Swaps in an antibody Fv against a tetratricopeptide repeat protein

The target is a tetratricopeptide repeat protein from Alphaproteobacteria, possibly one domain of it: MSKIAGCHKVILAIILATTLGWTAEARADQTDPRLDQLFFQLQDVDEPRQARAIEQLIWGVWLESKSPTLELLMGRVGNAMGQQKFGEALELLHSVVAIAPNYAEGWNKRATVYFLLGQYEDSVADVERTLDLEPRHFGALSGLGLIYMRLRKEAAALDAFERALIVNPHLGQAKAAVKRLRPAVKGKNI

The starting Fv, with heavy (H:) and light (L:) chains each numbered sequentially and unprefixed residues belonging to the target: VH: QVQLVQSGAEVKKPGASVKVSCKASGYTFTRYIMHWVRQAPGQGLEWMGNIGRNASLKNYAEKFKNRVTMTRDTSISTAYMELSRLRSDDTAVYYCARLKNSKGENYWGQGTLVTVSS VL: DIVMTQSPLSLPVTPGEPASISCRSSQNLDNEKLEPGLEWYLQKPGQSPQLLIYKVSKRASGVPDRFSGSGSGTDFTLKISRVEAEDVGVYYCFQSYLVPNTFGQGTKVEIK

This is the structural model for those sequences.
């Protein structure tokens, strides 16, 4: 089965397919050019169901990678998180970000796990990494708002939720948070 | 009644800049994106770019990316397109447009002729 | 960039007869969760463009039912079942699937 000649043909086909895939499919993760149109579509629509469909497409693109290894690791992360095995998810995510430091969703998932574990400082650091790679990441911005609410930092929380709504005006949780927080924060300043 | 009213025609020399305004009325300005489209004399329509509800999201066609700036002023419901380093082949009618809303309604400005001549 | 190619570029018509305009995209415009961003515009002489069809096949408000759109993937068609004199102008297909959004070259429809 794995003869030397077979290995060379498989290696060459993999290299050629990878090269052609990269030139024909620069379409994965936060660098995918489809996101530019999707974010404008998100701003164009009014209907909640259409907005949710666009959000699902954006999340799908953010989760995509060109790496079978990342795909496997992220699948195991999802399984561990679904079983509330957050320690296991965290160890897997250490590997994800080490292997793919330019993969924004890896950092966002690790920020999420840190938040669920109550490790808020580490969560904020990973959110900042996510936003360096994808400034439009409304999941990370909403998560940052939640972290600051846990930390009782109402002005920072309001800022984070408002930034989330700038890129995605359909976030019901963020809208509700802004409605509660704005009077408390702006009233203190008057 | 939705209206998009553009600034008047302009004559410019090569190397100058032009800033076209588009004043919107009859709808909630901050809930809609704006597109800019131009048409050279005797030519087809050319998409230049768009700007999001709050100006933080902008897309420019590659041809214009280094010369165009799209802005909006929500206090006066006005969108702007500025094109710098003008060339004679920038002579065109420039349109603002609120393309495609939830009911398949579209609204275009009346167009602004920009003439670039040396 | 997605190139939109229209055919024919010039279409002389006889009033009362059907007309058909083809638009081909250089990339597949299908999206299972979203309708294709494929639109048809008419620019009558001396006027700003106006939307006829959006989402491939939906007529814009006030557009007569003699206009219909169809297609999928890379191939799209605008049909006028019975051409009237007021239908004269330049017809453009437009894609909003990817940035930059792009127009076809236009099809000039005129009365023979």
């Amino acid at each position: 089965m794995s003869k030397i000649a077979g290995c060379h043909k498989v290696i060459l086909a993999i290299i050629l397919a990878t090269t052609l895939g990269w030139t024909a499919e620069a379409r994965a993760d936060q660098t995918d050019p489809r996101l530019d149109q999707l974010f404008f579509q998100l701003q164009d629509v009014d209907e909640p169901r259409q907005a949710r469909a666009i959000e699902q497409l954006i999340w799908g693109v953010w989760l995509e990678s060109k790496s079978p290894t990342l795909e496997l690791l992220m699948g195991r992360v999802g399984n561990a998180m679904g079983q509330q095995k957050f320690g296991e998810a965290l160890e897997l995510l250490h590997s994800v970000v080490a292997i793919a430091p330019n993969y924004a969703e890896g950092w966002n998932k690790r920020a999420t796990v840190y938040f669920l574990l109550g490790q808020y400082e580490d969560s904020v650091a990973d959110v900042e990494r996510t936003l360096d790679l994808e400034p439009r990441h409304f999941g990370a911005l909403s998560g940052l708002g939640l972290i600051y609410m846990r930390l009782r930092k109402e002005a920072a929380a309001l800022d984070a939720f408002e930034r989330a709504l700038i890129v995605n005006p359909h976030l019901g949780q963020a809208k509700a948070a802004v409605k509660r927080l704005r009077p408390a924060v702006k009233g203190k300043n008057i | 009644q939705v209206q998009l009213v553009q600034s008047g025609a302009e004559v410019k020399k090569p190397g100058a800049s032009v800033k076209v305004s588009c004043k919107a009325s009859g709808y909630t300005f901050t809930r809609y994106i704006m597109h800019w489209v131009r048409q050279a004399p005797g030519q087809g329509l050319e998409w230049m770019g768009n700007i999001g509800r709050n100006a933080s999201l902008k897309n420019y066609a590659e041809k214009f990316k280094n010369r165009v700036t799209m802005t909006r002023d929500t206090s006066i419901s006005t969108a702007y397109m500025e094109l710098s380093r003008l060339r004679s082949d920038d002579t065109a009618v420039y349109y603002c447009a609120r393309l495609k809303n939830s009911k398949g309604e579209n609204y275009w400005g009346q167009g602004t002729l920009v003439t670039v001549s040396s | 960039d997605i190139v939109m190619t229209q055919s024919p570029l010039s279409l002389p018509v006889t009033p009362g007869e059907p007309a058909s305009i083809s638009c081909r995209s250089s990339q597949n415009l299908d999206n299972e969760k979203l309708e294709p961003g494929l639109e048809w515009y008419l620019q009558k002489p001396g006027q700003s463009p106006q939307l006829l069809i959006y989402k491939v096949s939906k007529r814009a408000s006030g557009v007569p039912d003699r206009f219909s759109g169809s297609g999928s993937g890379t191939d799209f068609t605008l049909k006028i079942s019975r051409v009237e004199a007021e239908d004269v102008g330049v017809y453009y297909c437009f894609q909003s699937y990817l940035v930059p959004n792009t127009f076809g070259q236009g099809t000039k429809v005129e009365i023979k």

All structures and binding effects here are computed predictions, not experimental measurements.

1. Is the H:L57Y mutant a weaker or stronger partner for the target than the starting design? Result: Much weaker, the prediction says. H:L57, in CDR-H2, rests against target F40, Q43 and R136. With tyrosine there, the model cannot place the binder reliably. A plausible reading is that this spot suits a compact, nonpolar side chain and cannot accommodate a long, rigid ring. The starting design remains the current lead.

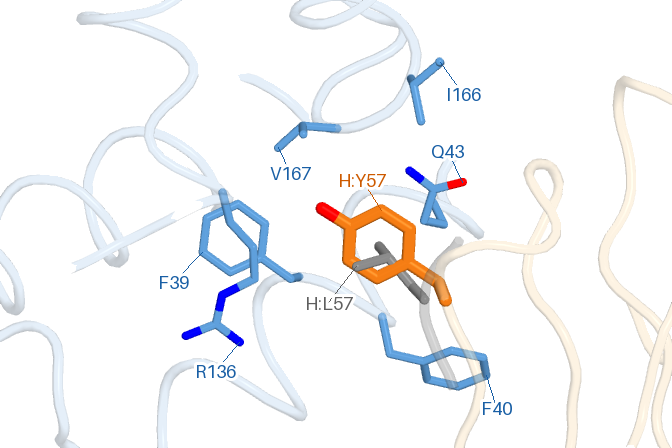
H:L57Y near target F40, Q43 and R136, with the old side chain gray, the new one orange and target residues blue. In every panel, a dashed line is a polar contact in that particular model; only those that persist from model to model count as bonds in the text.

2. Assuming the L:S96T mutant were built, would it beat the current lead at binding the target? Result: Most likely, yes. This CDR-L3 residue hydrogen-bonds to target Q37 through its backbone both before and after the swap. The gains are in CDR-H3, where the H:N101 backbone now bonds to D44 and H:S102 settles against V45. Threonine's branched side chain may steady the loops, though the contacts do not show how. L:S96T is carried forward.

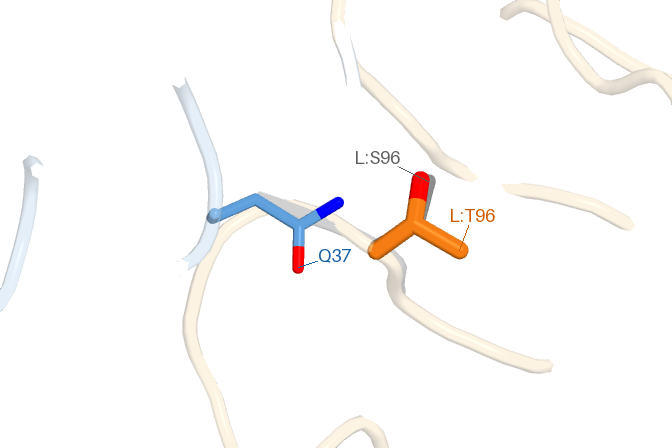
L:S96T beside target Q37.

3. What happens to binding if we go with H:N54I? Result: Predicted binding gets weaker. In the current lead, H:N54 of CDR-H2 only grazes target I166. Isoleucine makes fuller contact with it, and H:S102 gains a hydrogen bond to the D44 backbone, so the contacts do not explain the decline. One possibility is that the loop needs asparagine's polar amide, which bonds to the I166 backbone in the starting design. The swap is dropped.

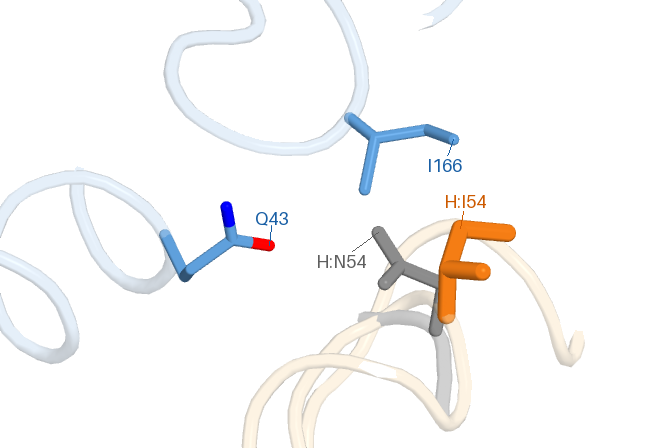
H:N54I with target Q43 and I166.

4. Could H:S102V together with L:T96N cost the binder some of its grip? Result: Yes, the modelled grip loosens greatly. H:S102 hydrogen-bonds to target D44 and lies against V45, whereas valine, which has no hydroxyl, holds no lasting contact. H:I33 also loses Q43, and H:R53 loses its bond to the V45 backbone and its salt bridge with D46. L:N96 keeps the backbone bond to Q37. The losses cluster around the heavy-chain swap, but either change could contribute. Neither is kept.

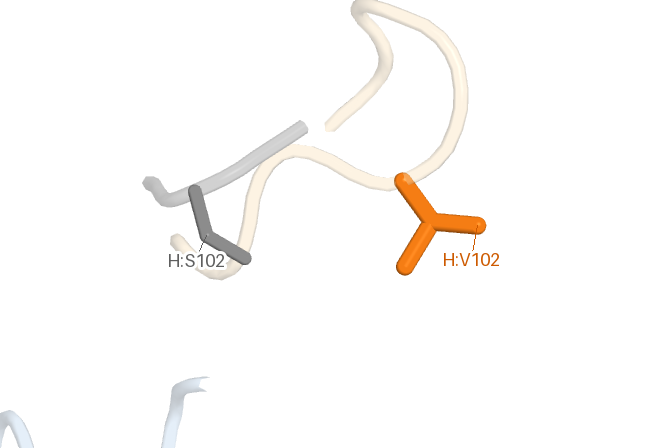
H:S102V, with the old binder laid onto the new pose and no target residue close enough to draw.

5. Might the L:Y97D swap make this a weaker binder? Result: Not weaker, just about equivalent in the prediction. L:Y97 in CDR-L3 only brushes target Q37, and aspartate brushes Q37 and Q41. Trading a large ring for a small acid to so little effect suggests that this side chain bears little of the load. The current lead stands.

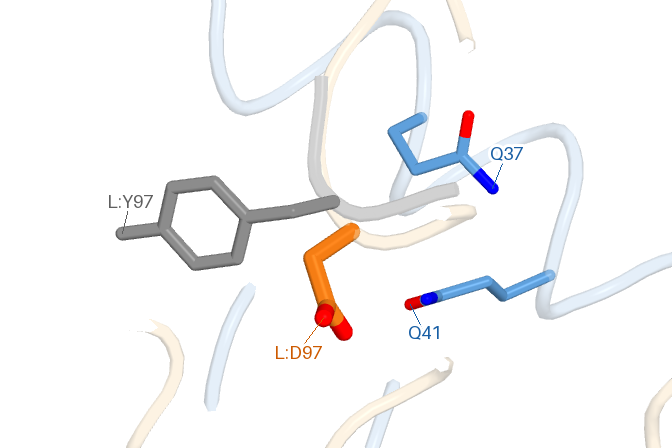
L:Y97D beside target Q37 and Q41.

6. Is the mutant with L:N31D and L:N101P a weaker or stronger partner? Result: Far weaker, it appears from the model. L:N31 in CDR-L1 gives up a faint contact with target L57. In CDR-L3, proline cannot supply the hydrogen bond that L:N101 makes to Q37. H:L57 and H:N59 also come off F40 while H:H35 meets it, suggesting a shifted fit. The lost Q37 bond is a reasonable suspect, but the swaps are not tested separately. Both are dropped.

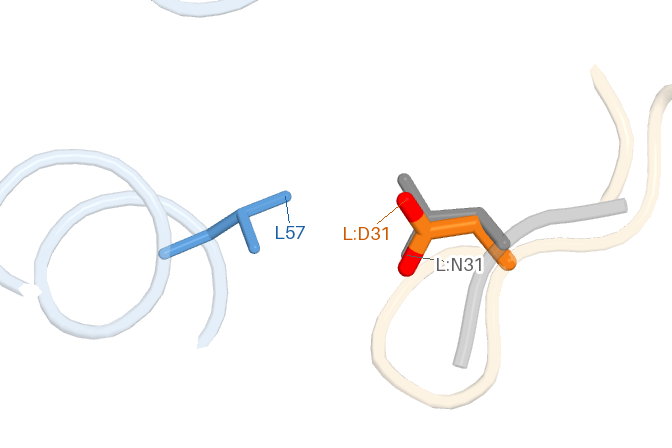
L:N31D near target L57.

7. If the H:L57D mutant were built, would it outdo the current lead? Result: Probably not; it is expected to fall far short. Leucine lies against target F40 and Q43, and with aspartate no dependable bound arrangement emerges. A charge is probably costly beside the F40 ring, even with R136 nearby. Taken with tyrosine in mutant 1, this suggests that both shape and nonpolar character matter here. Leucine stays.

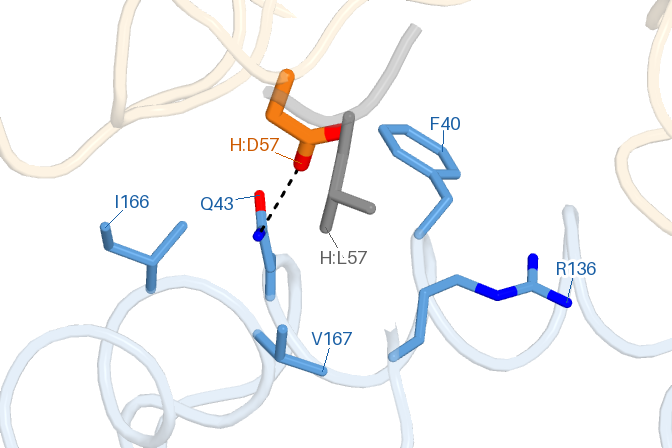
H:L57D among target F40, Q43, R136, I166 and V167.

8. What does H:S56Y do to binding? Result: It improves, by the computed estimate. H:S56 in CDR-H2 hardly reaches target I166, while tyrosine lies against both I166 and V167. Its broad ring likely covers a hydrophobic helical patch that serine is too small to use. H:S56Y joins L:S96T in the current lead.

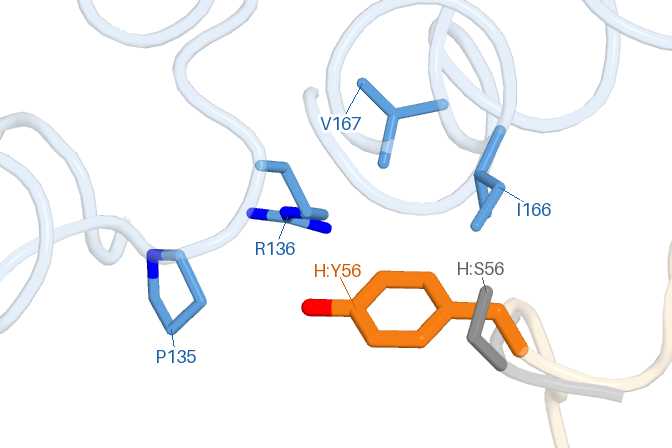
H:S56Y with target P135, R136, I166 and V167.

9. Could H:R53A weaken the binder's hold? Result: Yes, the predicted hold slackens. H:R53 in CDR-H2 lies along target Q43, hydrogen-bonds to it and to the V45 backbone, and forms a salt bridge with D46. Alanine retains only a glancing contact with Q43. Arginine's reach, hydrogen-bond donors and positive charge seem well matched to this acidic loop and its backbone carbonyls. Arginine stays.

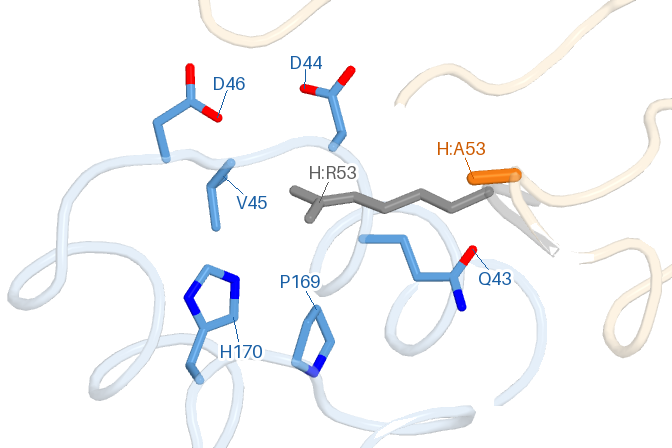
H:R53A beside target Q43, D44, V45, D46 and P169.

10. Would you say that L:N31T makes this a weaker binder? Result: No, the two are predicted to be about equal. The marginal contact between L:N31 and target L57 disappears, as does the hydrogen bond from L:K33 to Q56, so neither seems essential. This points suspicion toward L:N101P in mutant 6, although aspartate at L:31 adds a charge that threonine does not. The swap is not adopted.

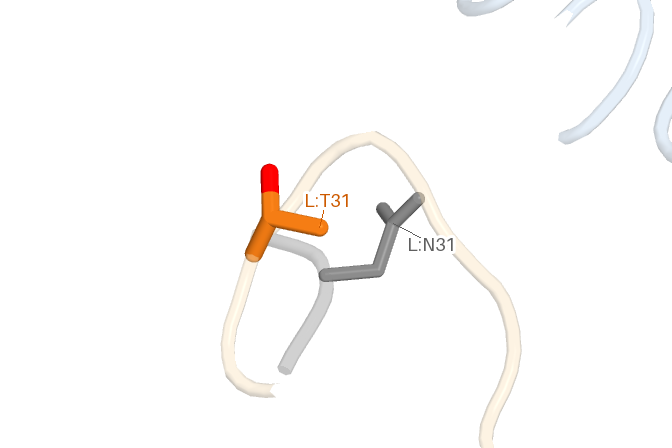
L:N31T, with the old binder superimposed on the new pose and no target residue near enough to show.

11. Is the H:G52Q mutant a stronger or weaker partner? Result: Much weaker, according to the model. H:G52 in CDR-H2 sits just within reach of target F40 and Q43. Glutamine presses against both, and H:N54 gains contact with I166. However, H:N50 loses F40, and H:R53 loses its backbone bond to Q43 and its bond to the V45 backbone. Glycine probably lets the loop approach closely, and a side chain displaces more useful neighbors. Glycine stays.

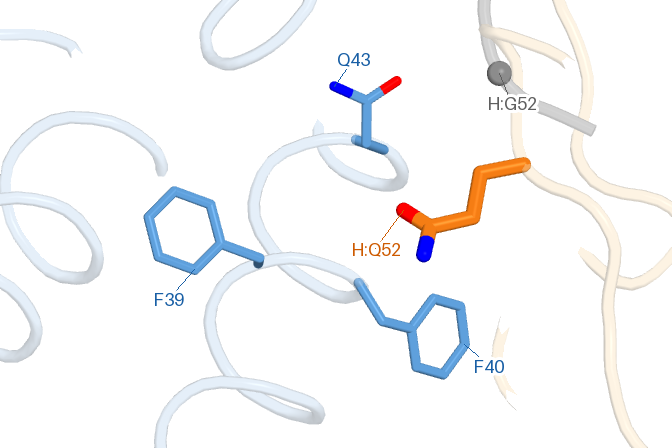
H:G52Q next to target F39, F40 and Q43.

12. Assuming the H:S102R mutant were made, would it bind better than the current lead? Result: Probably not; it is predicted to fall short. H:S102 hydrogen-bonds to both the side chain and the backbone of target D44 and nestles against V45. Arginine merely skims Q41 and V45, forming no salt bridge with D44. In the light chain, L:K33 loses its Q56 bond and L:L34 loses I54. A small hydroxyl side chain seems to fit here better than a long, charged one. The swap is dropped.

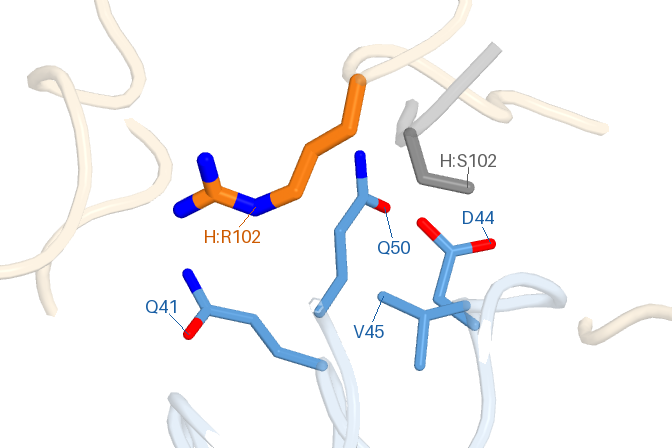
H:S102R with target Q41, D44, V45 and Q50.

13. What happens to binding if we combine L:Y97H and L:V99A? Result: Predicted binding improves. Histidine, like tyrosine, only brushes target Q37. L:V99 rests against D36 and Q37, and alanine largely withdraws from both, while L:K33 gains contact with A53. Less nonpolar bulk against these polar residues may let the light chain seat better, but the contacts give no clear explanation, and neither swap can be credited alone. Both enter the current lead.

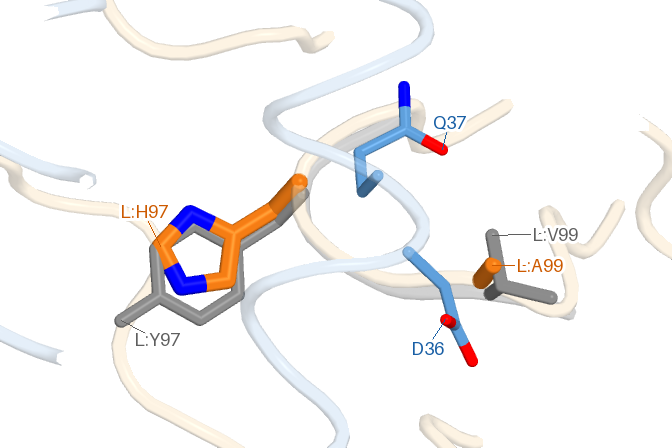
L:V99A and L:Y97H near target D36 and Q37.

14. Could L:E32P cost the binder some grip? Result: No, the computed grip stays about as before. L:E32 in CDR-L1 has no persistent contact with the target. Proline just reaches L57, while L:K33 loses A53. This peripheral position appears to tolerate both the loss of charge and a stiffer backbone. The current lead is unchanged.

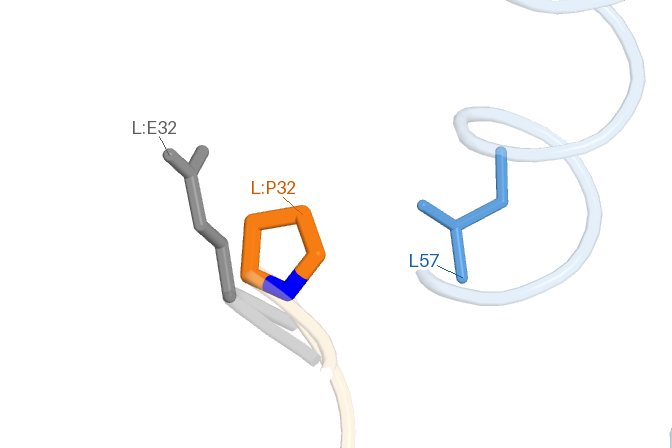
L:E32P near target L57.

15. Might H:L99W with H:S102A make this a weaker binder? Result: Yes, a weaker binder in the prediction. Both swaps are in CDR-H3. Tryptophan, for all its size, only grazes target D44, as leucine does. Alanine keeps the bond from its own backbone to D44 and the contact with V45, but loses serine's other hydrogen bonds to D44. L:K33 also loses A53. The missing hydroxyl fits the pattern of mutants 4 and 12, though tryptophan may share the blame. Neither swap is kept.

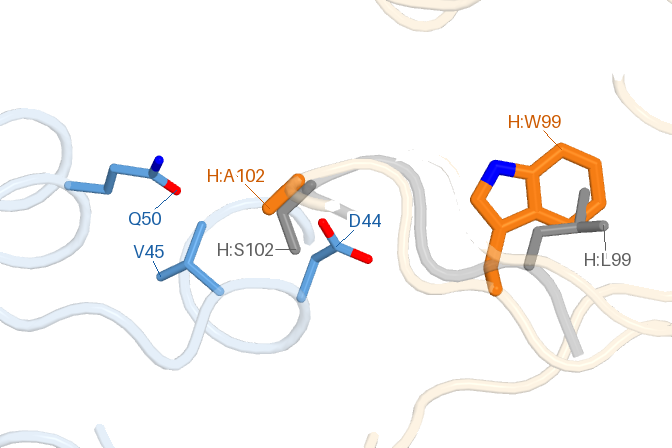
H:S102A and H:L99W with target D44, V45 and Q50.

16. Is the mutant with H:A55P and H:L57Y a weaker or stronger partner? Result: Far weaker, the prediction indicates. In the current lead, H:A55 has no regular target contact, while H:L57 lies against F40, Q43, R136 and V167. With both CDR-H2 swaps, the binder's placement becomes uncertain. H:L57Y alone has that effect in mutant 1, so it may be sufficient here, and proline's own effect is unknown. Both are dropped.

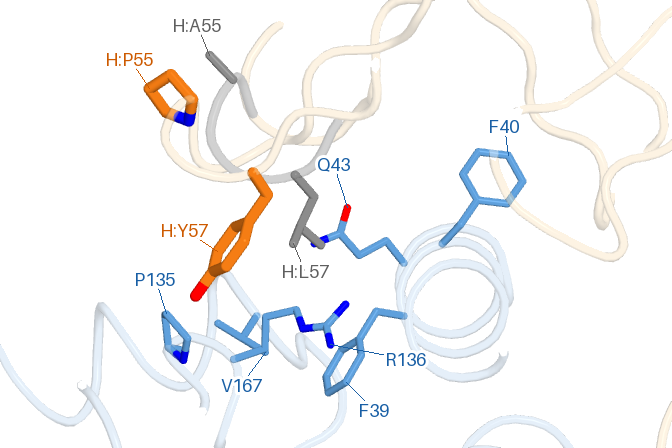
H:L57Y and H:A55P near target F40, Q43, R136 and V167.

The best design is mutant 13, which carries H:S56Y, L:S96T, L:Y97H and L:V99A. It is predicted to bind far better than the starting design, with a confidently modelled interface.

Its sequence: VH: QVQLVQSGAEVKKPGASVKVSCKASGYTFTRYIMHWVRQAPGQGLEWMGNIGRNAYLKNYAEKFKNRVTMTRDTSISTAYMELSRLRSDDTAVYYCARLKNSKGENYWGQGTLVTVSS VL: DIVMTQSPLSLPVTPGEPASISCRSSQNLDNEKLEPGLEWYLQKPGQSPQLLIYKVSKRASGVPDRFSGSGSGTDFTLKISRVEAEDVGVYYCFQTHLAPNTFGQGTKVEIK

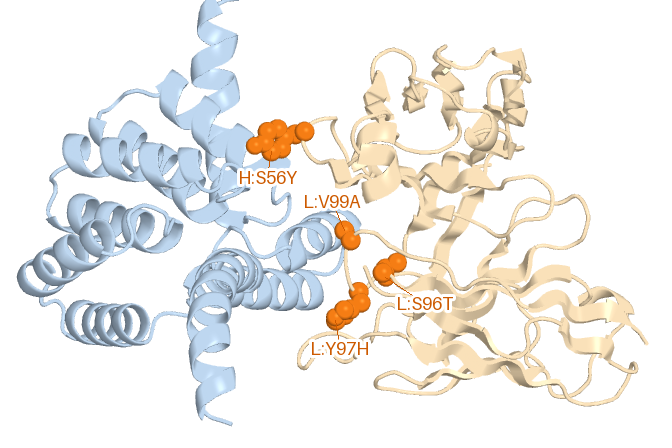
The whole final complex, with the target pale blue, the binder pale orange and the side chains that differ from the start as orange spheres.

For this target, the predictions favor a close fit over F40 and Q43, supplied by H:I33, H:N50, H:L57 and H:N59, with leucine at H:57 and glycine at H:52. At I166 and V167 they favor an aromatic ring at H:56, with H:54 left as asparagine. Along D44, V45 and D46 they favor hydrogen-bond donors and positive charge: arginine at H:53 and a small hydroxyl at H:102, accompanied in the final model by salt bridges from H:K100 and H:K103 to D46.

In the light chain, they favor threonine at L:96 and asparagine at L:101, both bonding to Q37, with histidine at L:97 and alanine at L:99 as a pair. L:K33 and L:L34 cover the target helix from A53 to L57, while L:31 and L:32 appear to allow some variation.

The predictions argue against tyrosine or aspartate at H:57, added bulk at H:52, isoleucine at H:54, trimming H:R53 and replacing H:S102, and more tentatively against proline at L:101. Extra contact is not enough in itself, especially when it displaces the hydrogen bonds around Q43 to D46.